# Side-chain changes in a minibinder designed against Cmr5

The target is the CRISPR type III-B/RAMP module-associated protein Cmr5 from *Micromonospora craterilacus*.

Target sequence: MERTDHTARVLYEVARERSRQDAKFGPQNHPDGTGPRQAIAIGIGHMGEIADQMRRATNAAAGRLPGLEHHGPLTWRHVLLEEVFEALAEDDPAKLRTELVQVAATATVWIEAIDRRLAKLAAEGTPA

Starting binder sequence: SSGLSPAEQREEAANPGLLLLMRYVLRKQEARLRRRRGGAPRTEEDAEDEQTWAYLLRTNRPYVRRLARQPDPTETARKLVAVYERVKANAAQ

Backbone model:
């Protein structure tokens, strides 16, 4: 396989995951949850324990945990961190590779959401 | 065939990741069509590849989406790659 085929194959796998996401969820829009003043708490422990913490934070922000419904909204930060730590918790290269495709697909869908947001702002014009 | 101005063709060719991806996708499409003409049944992988192809044509630049509405999307994609190669070759002096 040529060097360019290696990259193209990986890009295709990300596109395939994006296709699956679109079929399942349609367009996804969340607040970014980023910025120099945004706070985050990352616990101490093994990567598997941190991955569990990120999943719990995502579920709380999405309103899926009773009694924690006020922890929203779900942000792209929550979604990306959950995927990243699921990948960092893997020690099998084949499973890690699969998780990294998921991480790349998450970054891709987030960029697409930003692009739609910027296009909408441009179409509405900037107030003086 | 694409309906694109020369300037639009140059802008699209300046996106080499798209060309790389479309070449790979075209090879998969041709292999799939060859198997089907040979009588092979449609597989789950074929169905997933068709969905991915439709996604890529739907979500990319407007002229790619316009090409996806053509009666033969595979031939349209081949023409798109050929346009990219011609623009790339001309830019290389």
């Amino acid at each position: 396989m040529e060097r360019t085929d290696h990259t193209a194959r990986v890009l295709y796998e990300v596109a395939r995951e994006r296709s699956r996401q679109d079929a399942k969820f349609g367009p996804q829009n969340h607040p970014d949850g980023t910025g120099p003043r945004q706070a985050i708490a990352i616990g101490i422990g093994h990567m598997g324990e941190i991955a569990d913490q990120m999943r719990r934070a995502t579920n709380a922000a999405a309103g899926r945990l009773p009694g924690l419904e006020h922890h929203g909204p779900l942000t792209w930060r929550h979604v990306l961190l959950e995927e990243v730590f699921e990948a960092l918790a893997e020690d099998d290269p084949a499973k890690l590779r699969t998780e990294l495709v998921q991480v790349a697909a998450t970054a891709t869908v987030w960029i697409e959401a930003i692009d739609r947001r910027l296009a909408k702002l441009a179409a509405e014009g900037t107030p003086a | 065939s694409s309906g694109l101005s020369p300037a639009e063709q140059r802008e699209e060719a300046a996106n080499p990741g798209l060309l790389l991806l479309m070449r790979y996708v075209l090879r998969k499409q041709e292999a799939r069509l060859r198997r089907r003409r040979g009588g092979a049944p449609r597989t789950e992988e074929d169905a997933e590849d068709e969905q991915t192809w439709a996604y890529l044509l739907r979500t990319n630049r407007p002229y790619v989406r316009r090409l996806a509405r053509q009666p033969d999307p595979t031939e349209t994609a081949r023409k798109l790659v050929a346009v990219y190669e011609r623009v790339k070759a001309n830019a290389a002096q």

All structures and binding effects described here are computed, and however plausible they seem, none has been measured.

## Round 1: L20P/W53F

Relative to the starting binder, which serves as the first reference, L20P/W53F is predicted to be deleterious. Binder L20, in helix 2, rests against target T4, whereas W53, in helix 3, has no stable contact. The variant cannot be placed reliably on the target, so its contacts are unknown. Proline lacks a backbone amide hydrogen and may distort helix 2. Neither change is kept.

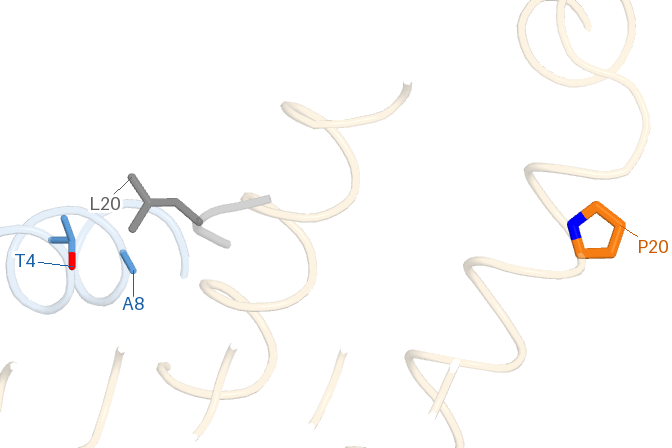
L20P near target T4 and A8, with the variant overlaid on the reference pose; the old side chain is gray, the new one orange and target residues blue. Throughout, dashed lines are the polar contacts of just the one model drawn; the text follows the consensus of the predictions, so the two can differ.

## Round 2: Y24F/T52F

Y24F/T52F is also predicted to be damaging, and the reference stands. Binder Y24, in helix 2, lies across target A8, R9 and Y12, and binder T52, in helix 3, fits among target Y12, A15 and R16. No dependable binding mode emerges for the variant. A phenyl ring may be too large for the threonine's space, although losing the Y24 hydroxyl could also matter.

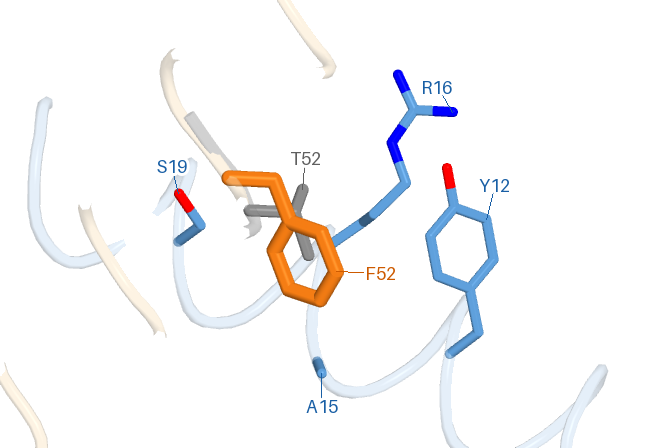
Binder T52F with target Y12, A15, R16 and S19.

## Round 3: Q51R/W53F/Y55W

The helix 3 combination Q51R/W53F/Y55W is predicted to be beneficial and becomes the reference. Binder Y55 lies against target R18, S19 and D22 and hydrogen-bonds to target E112. W55 keeps that packing, extends it to target A15 and hydrogen-bonds to D22 instead. Binder Q51 forms hydrogen bonds with target S19, which R51 only grazes, and position 53 has no stable contact before or after.

The larger indole, with an NH suited to a carboxylate partner, plausibly outweighs the lost hydrogen bonds. Because the changes arrive together, however, none can be credited individually.

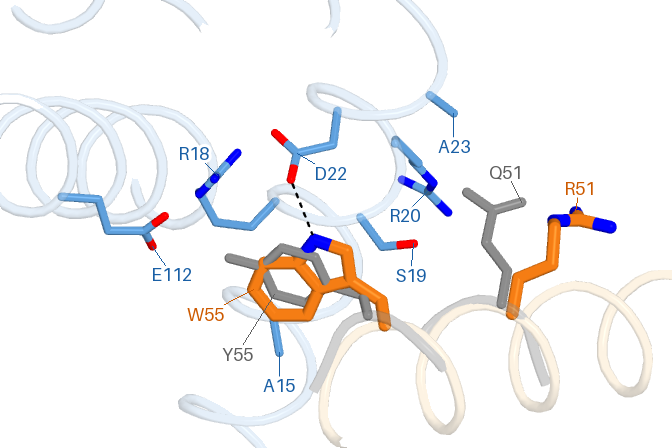
Binder Y55W and Q51R with target residues including A15, R18, S19, D22 and E112.

## Round 4: L21K/E45K/E48L

Against the new reference, L21K/E45K/E48L is predicted to be strongly deleterious. Binder L21 makes nonpolar contact with target L11 and Y12. Binder E48 lies along target R16 and forms a salt bridge with R20, while binder E45 has no lasting partner. The variant's position is uncertain, but a charge in a hydrophobic patch and the removal of acids near target arginines are both likely liabilities.

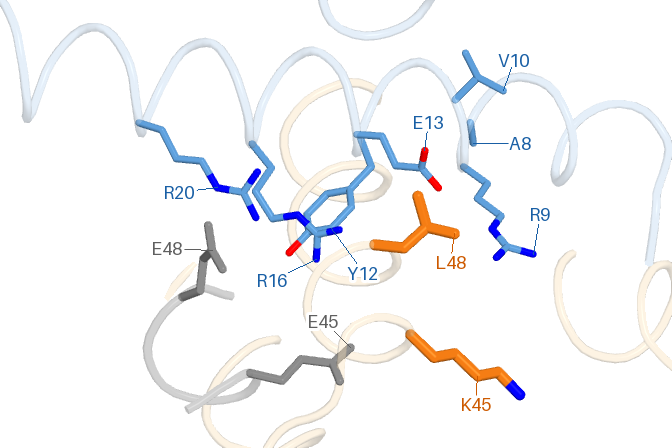
Binder E48L and E45K overlaid on the reference pose, with target residues including R9, Y12, E13 and R16.

## Round 5: R27P/L56F

R27P/L56F is predicted to be severely damaging and is discarded. In the reference, binder R27 forms a salt bridge with target D5, and binder L56 meets target A15. The variant has no well-defined placement. Proline cannot pair with aspartate and probably disrupts helix 2, while phenylalanine may crowd the alanine.

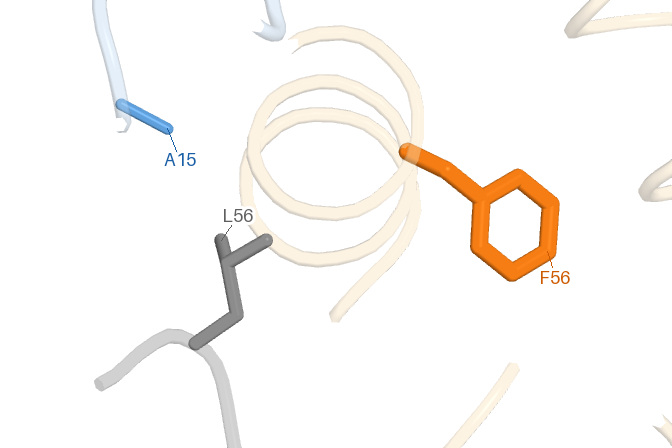
Binder L56F beside target A15, with the variant superposed on the reference pose.

## Round 6: L20F/Y24F/R27L

Making helix 2 more hydrophobic through L20F/Y24F/R27L is predicted to be deleterious. In the reference, binder L20 contacts target T4 and A8, close to where Y24 covers target A8, R9 and Y12. The new contacts cannot be assigned with confidence. Leucine cannot reproduce the salt bridge from R27 to target D5, and the extra nonpolar surface apparently does not compensate.

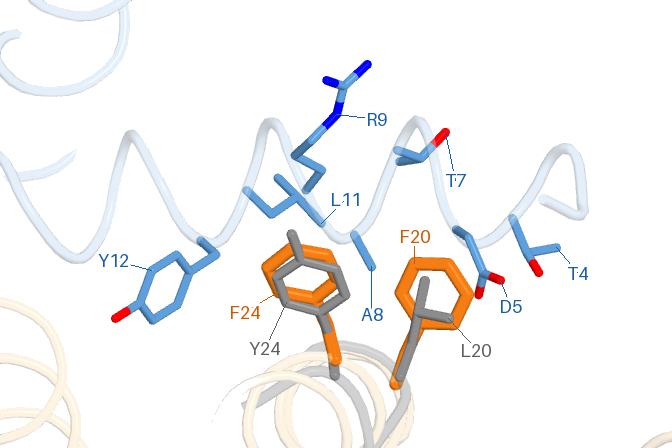
Binder Y24F and L20F with target residues including T4, A8, R9 and Y12.

## Round 7: L20M/K28P

The pair L20M/K28P is predicted to be highly damaging. Binder K28 leans against target Y12 in the reference, but the variant yields no trustworthy complex. Methionine is a fairly conservative substitute for L20 beside target T4 and A8, so the likelier cause is proline, which removes the long lysine side chain and may break helix 2.

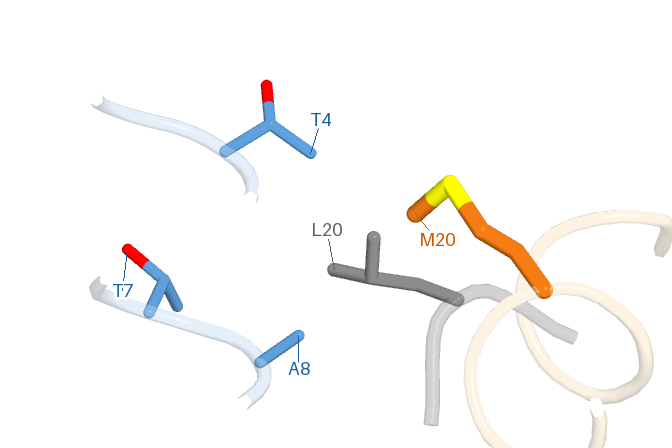
Binder L20M with target T4, T7 and A8.

## Round 8: E48Q/T52M/L56I

E48Q/T52M/L56I is predicted to be strongly deleterious, and the variant's binding mode is unresolved. Glutamine lacks the charge that pairs binder E48 with target R20. Methionine needs more room than T52 among target Y12, A15 and R16, and β-branched isoleucine reshapes the surface that L56 presents to A15. Any of these could unseat helix 3.

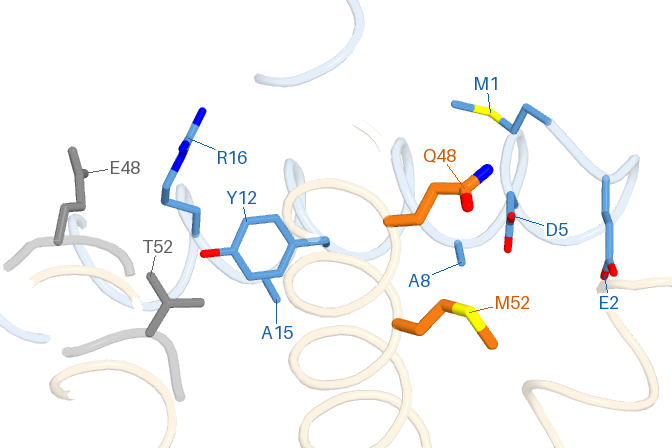
Binder T52M and E48Q overlaid on the reference pose, with target residues including Y12, A15 and R16.

## Round 9: L20Y/E48W/T52E

Together, L20Y/E48W/T52E are predicted to be severely damaging. Bulky rings replace the binder leucine beside target T4 and A8 and the glutamate paired with target R20, while a carboxylate replaces the threonine beside target Y12 and A15. Crowding, a lost salt bridge and a partly buried charge are all possible causes, with no reliable model to distinguish them.

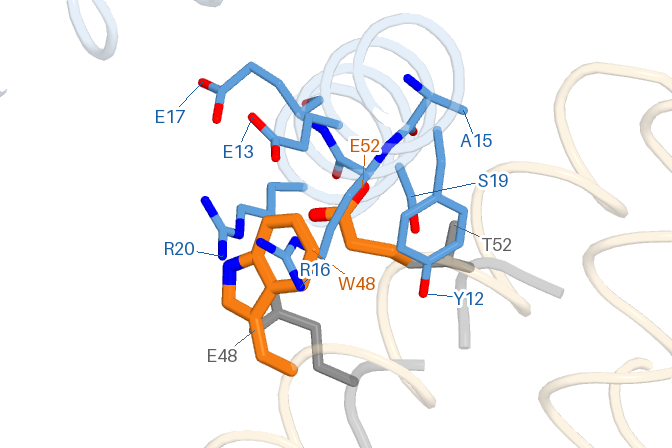
Binder T52E and E48W superposed on the reference pose, with target residues including Y12, A15, R16 and R20.

## Round 10: L20A/T59V/R61A

L20A/T59V/R61A is predicted to be highly deleterious, so the round 3 design remains the reference. Of these binder residues only L20 consistently reaches the target, at T4 and A8, and the variant cannot be positioned with confidence. Alanine may leave that patch uncovered, although the changes at T59 and R61 could act indirectly through helix 3.

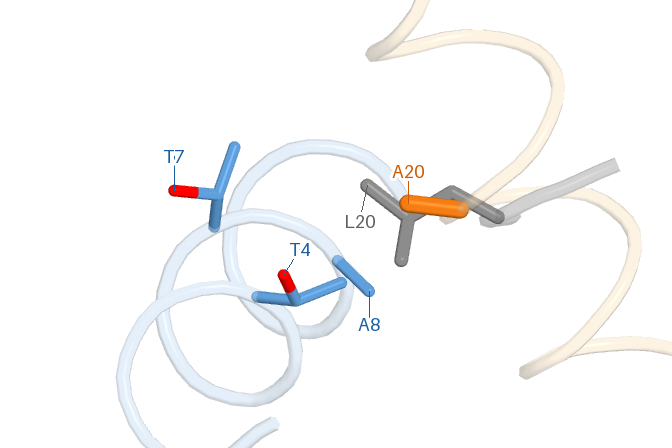
Binder L20A with target T4, T7 and A8.

## Round 11: S5T/D72H

S5T/D72H is predicted to be strongly advantageous, and both changes are carried forward in the new reference. Both binder positions lie in loops and have no stable target contact before or after. Elsewhere, binder F53 now settles against target Y12. The loop changes may subtly adjust the fold or how it sits on the target, but their own contacts do not explain the gain, and their contributions cannot be separated.

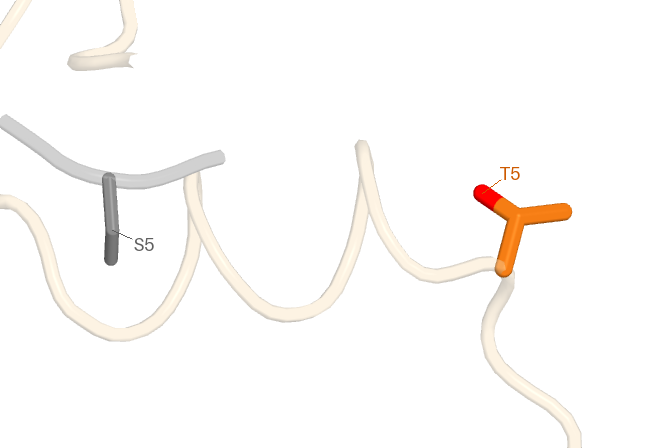
Binder S5T, with the previous binder overlaid on the new pose and no target residue near enough to be drawn.

## Round 12: Y24N/E48L

Applied to this reference, Y24N/E48L is predicted to be severely damaging. No credible arrangement of the complex results. Asparagine is probably too small and polar to replace the ring of binder Y24 over target A8, R9 and Y12. Leucine at binder position 48 might still lie along target R16, but it cannot form the salt bridge with R20.

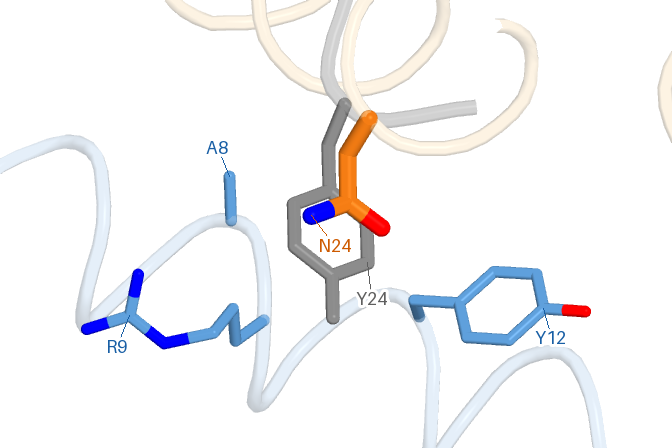
Binder Y24N with target A8, R9 and Y12.

## Round 13: L21R/L56F

L21R/L56F is predicted to be strongly deleterious. The reference leucines cover target L11 and Y12 (from position 21) and A15 (from position 56), and the contacts of their replacements remain undetermined. The result echoes rounds 4 and 5, suggesting that binder position 21 disfavors a positive charge or that position 56 has little room for a ring, or both.

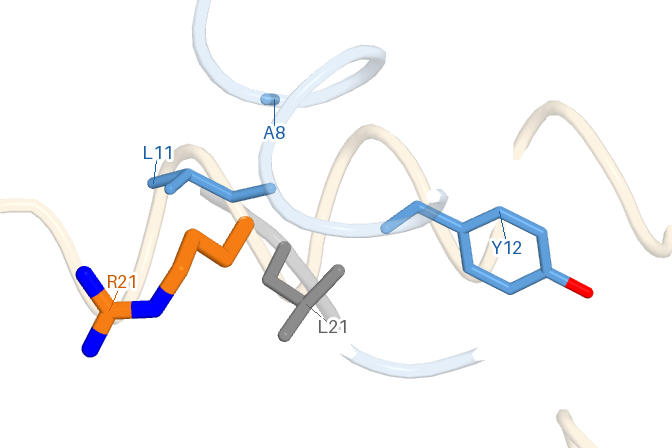
Binder L21R with target A8, L11 and Y12.

## Round 14: Y24F/R51I

The combination Y24F/R51I is predicted to be highly damaging. Local contacts look much the same: binder F24 still covers target A8, R9 and Y12, and I51, like R51, only brushes target S19. However, binder T52 loses contact with target A15, and binder F53 with target Y12. A small shift of helix 3 could account for the result, though either change might cause it.

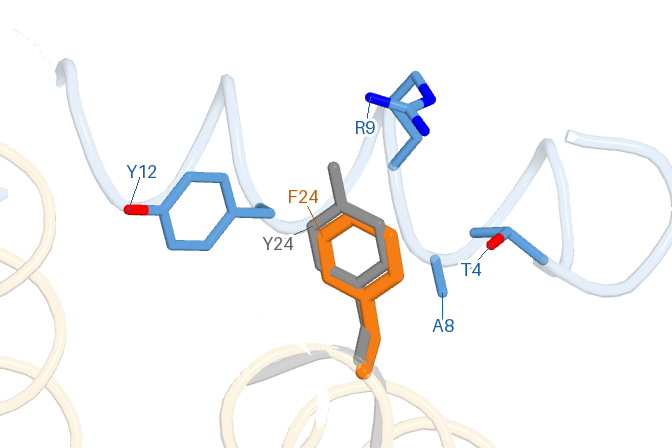
Binder Y24F with target T4, A8, R9 and Y12.

## Round 15: E48R/F53L

E48R/F53L is predicted to be strongly deleterious and leaves the binder's placement in doubt. Reversing the charge of binder E48 would turn attraction to target R20 into repulsion, with target R16 close by as well. Leucine may also fail to reproduce the aromatic contact between binder F53 and target Y12.

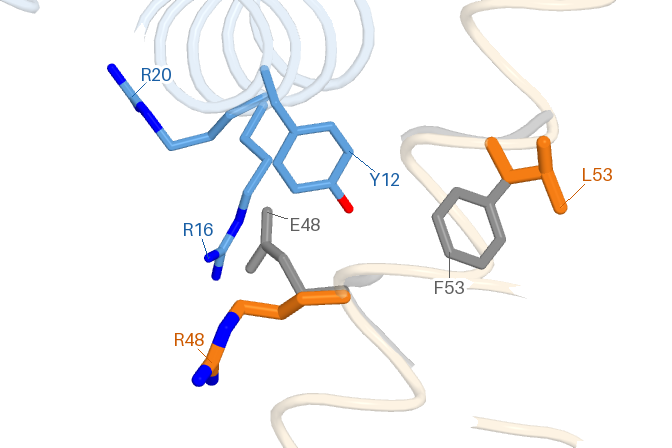
Binder E48R and F53L with target Y12, R16 and R20.

## Round 16: R27T/E48I

R27T/E48I is likewise predicted to be severely damaging. Neither new side chain can sustain the original salt bridge, from binder R27 to target D5 or from binder E48 to target R20. The variant finds no convincing orientation, consistent with these charge pairs helping to align the binder at opposite ends of the site.

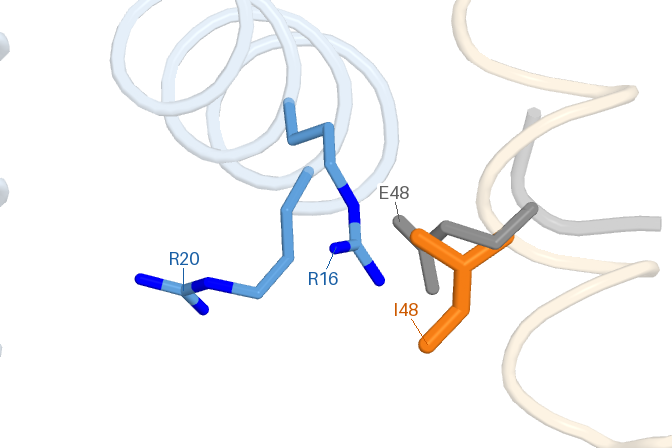
Binder E48I with target R16 and R20.

## Round 17: Y24F/R27K/E48D

Y24F/R27K/E48D, though chemically conservative, is predicted to be highly deleterious. Binder F24 retains the contacts with target A8, R9 and Y12, and K27 keeps the salt bridge with target D5. Binder D48 still lies against target R16 and now pairs with its charge as well as that of R20. The contacts do not explain the loss; side-chain reach or the missing tyrosine hydroxyl may matter.

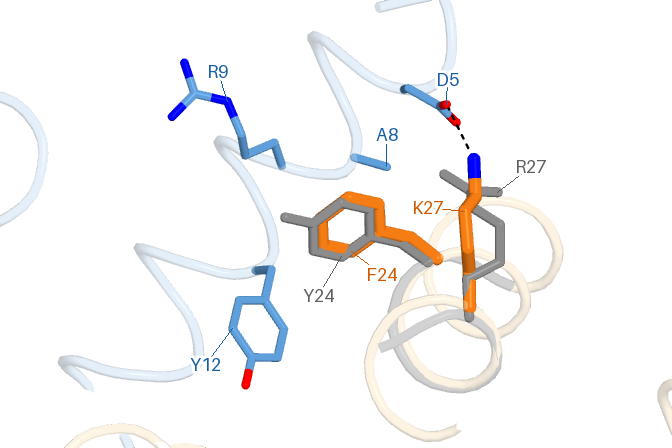
Binder Y24F and R27K with target D5, A8, R9 and Y12.

## Round 18: G3P/Y24A/F53E

G3P/Y24A/F53E is predicted to be strongly damaging. Where binder Y24 spans target A8, R9 and Y12, A24 only just reaches A8, and binder E53 loses the contact that F53 makes with Y12. Binder position 3, in a loop, has no stable contact in either form. Removing aromatic packing around target Y12 is the most plausible cause.

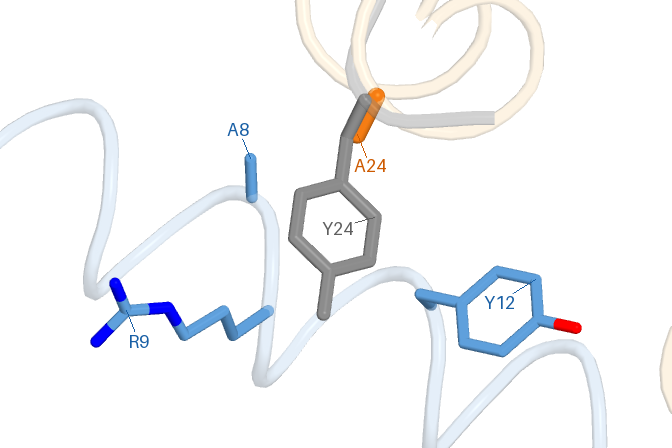
Binder Y24A with target A8, R9 and Y12.

## Round 19: L21V/R27A/E48T

Shortening binder side chains with L21V/R27A/E48T is predicted to be severely deleterious, and the reference is retained. The modelled complex is too uncertain to interpret. Valine may fall short of target L11 and Y12, which L21 reaches, and alanine and threonine cannot form the salt bridges with target D5 and R20.

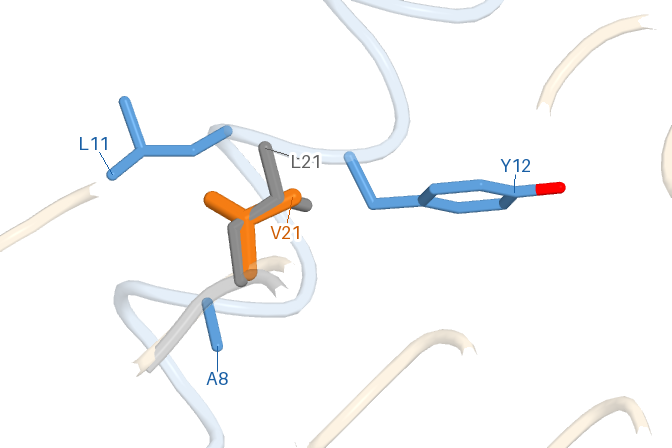
Binder L21V with target A8, L11 and Y12.

## Final design and what the predictions favor

The best design overall is that of round 11. It carries S5T/Q51R/W53F/Y55W/D72H, a set predicted to be strongly beneficial relative to the start, and its interface is modelled with confidence.

Final binder sequence: SSGLTPAEQREEAANPGLLLLMRYVLRKQEARLRRRRGGAPRTEEDAEDERTFAWLLRTNRPYVRRLARQPHPTETARKLVAVYERVKANAAQ

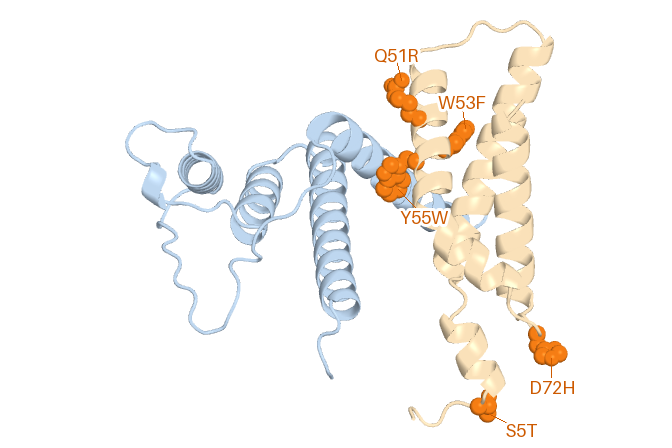
The whole final complex, with the target pale blue, the binder pale orange and side chains that differ from the start shown as orange spheres.

The predictions favor a binder whose helices 2 and 3 close around target Y12. Binder L21, Y24, V25, K28, T52 and F53 all contact this residue, and D49 hydrogen-bonds to it. Because every round combines changes, the preferences at individual positions are inferences.

On helix 2, the models favor leucine at position 20 against target T4 and A8, leucine at 21 against target L11 and Y12, and tyrosine at 24. On helix 3, they favor compact threonine at 52, phenylalanine at 53 and leucine at 56, along with tryptophan at 55 to span target A15, R18, S19 and D22. Complementary charges flank this core, with binder R27 facing target D5 and binder E48 facing target R20. The starting hydrogen bonds from binder position 51 to target S19 appear dispensable, whereas binder loop residues T5 and H72 are favored as a pair despite having no stable target contact.

The predictions argue against proline in helix 2, positive charge at position 21, larger side chains at 52, a ring at 56, smaller ones at 24 or 53, and loss of either salt bridge. Even conservative replacements at 24, 27 and 48 are disfavored in combination, so this target appears to require the right side-chain shape as well as the right charge.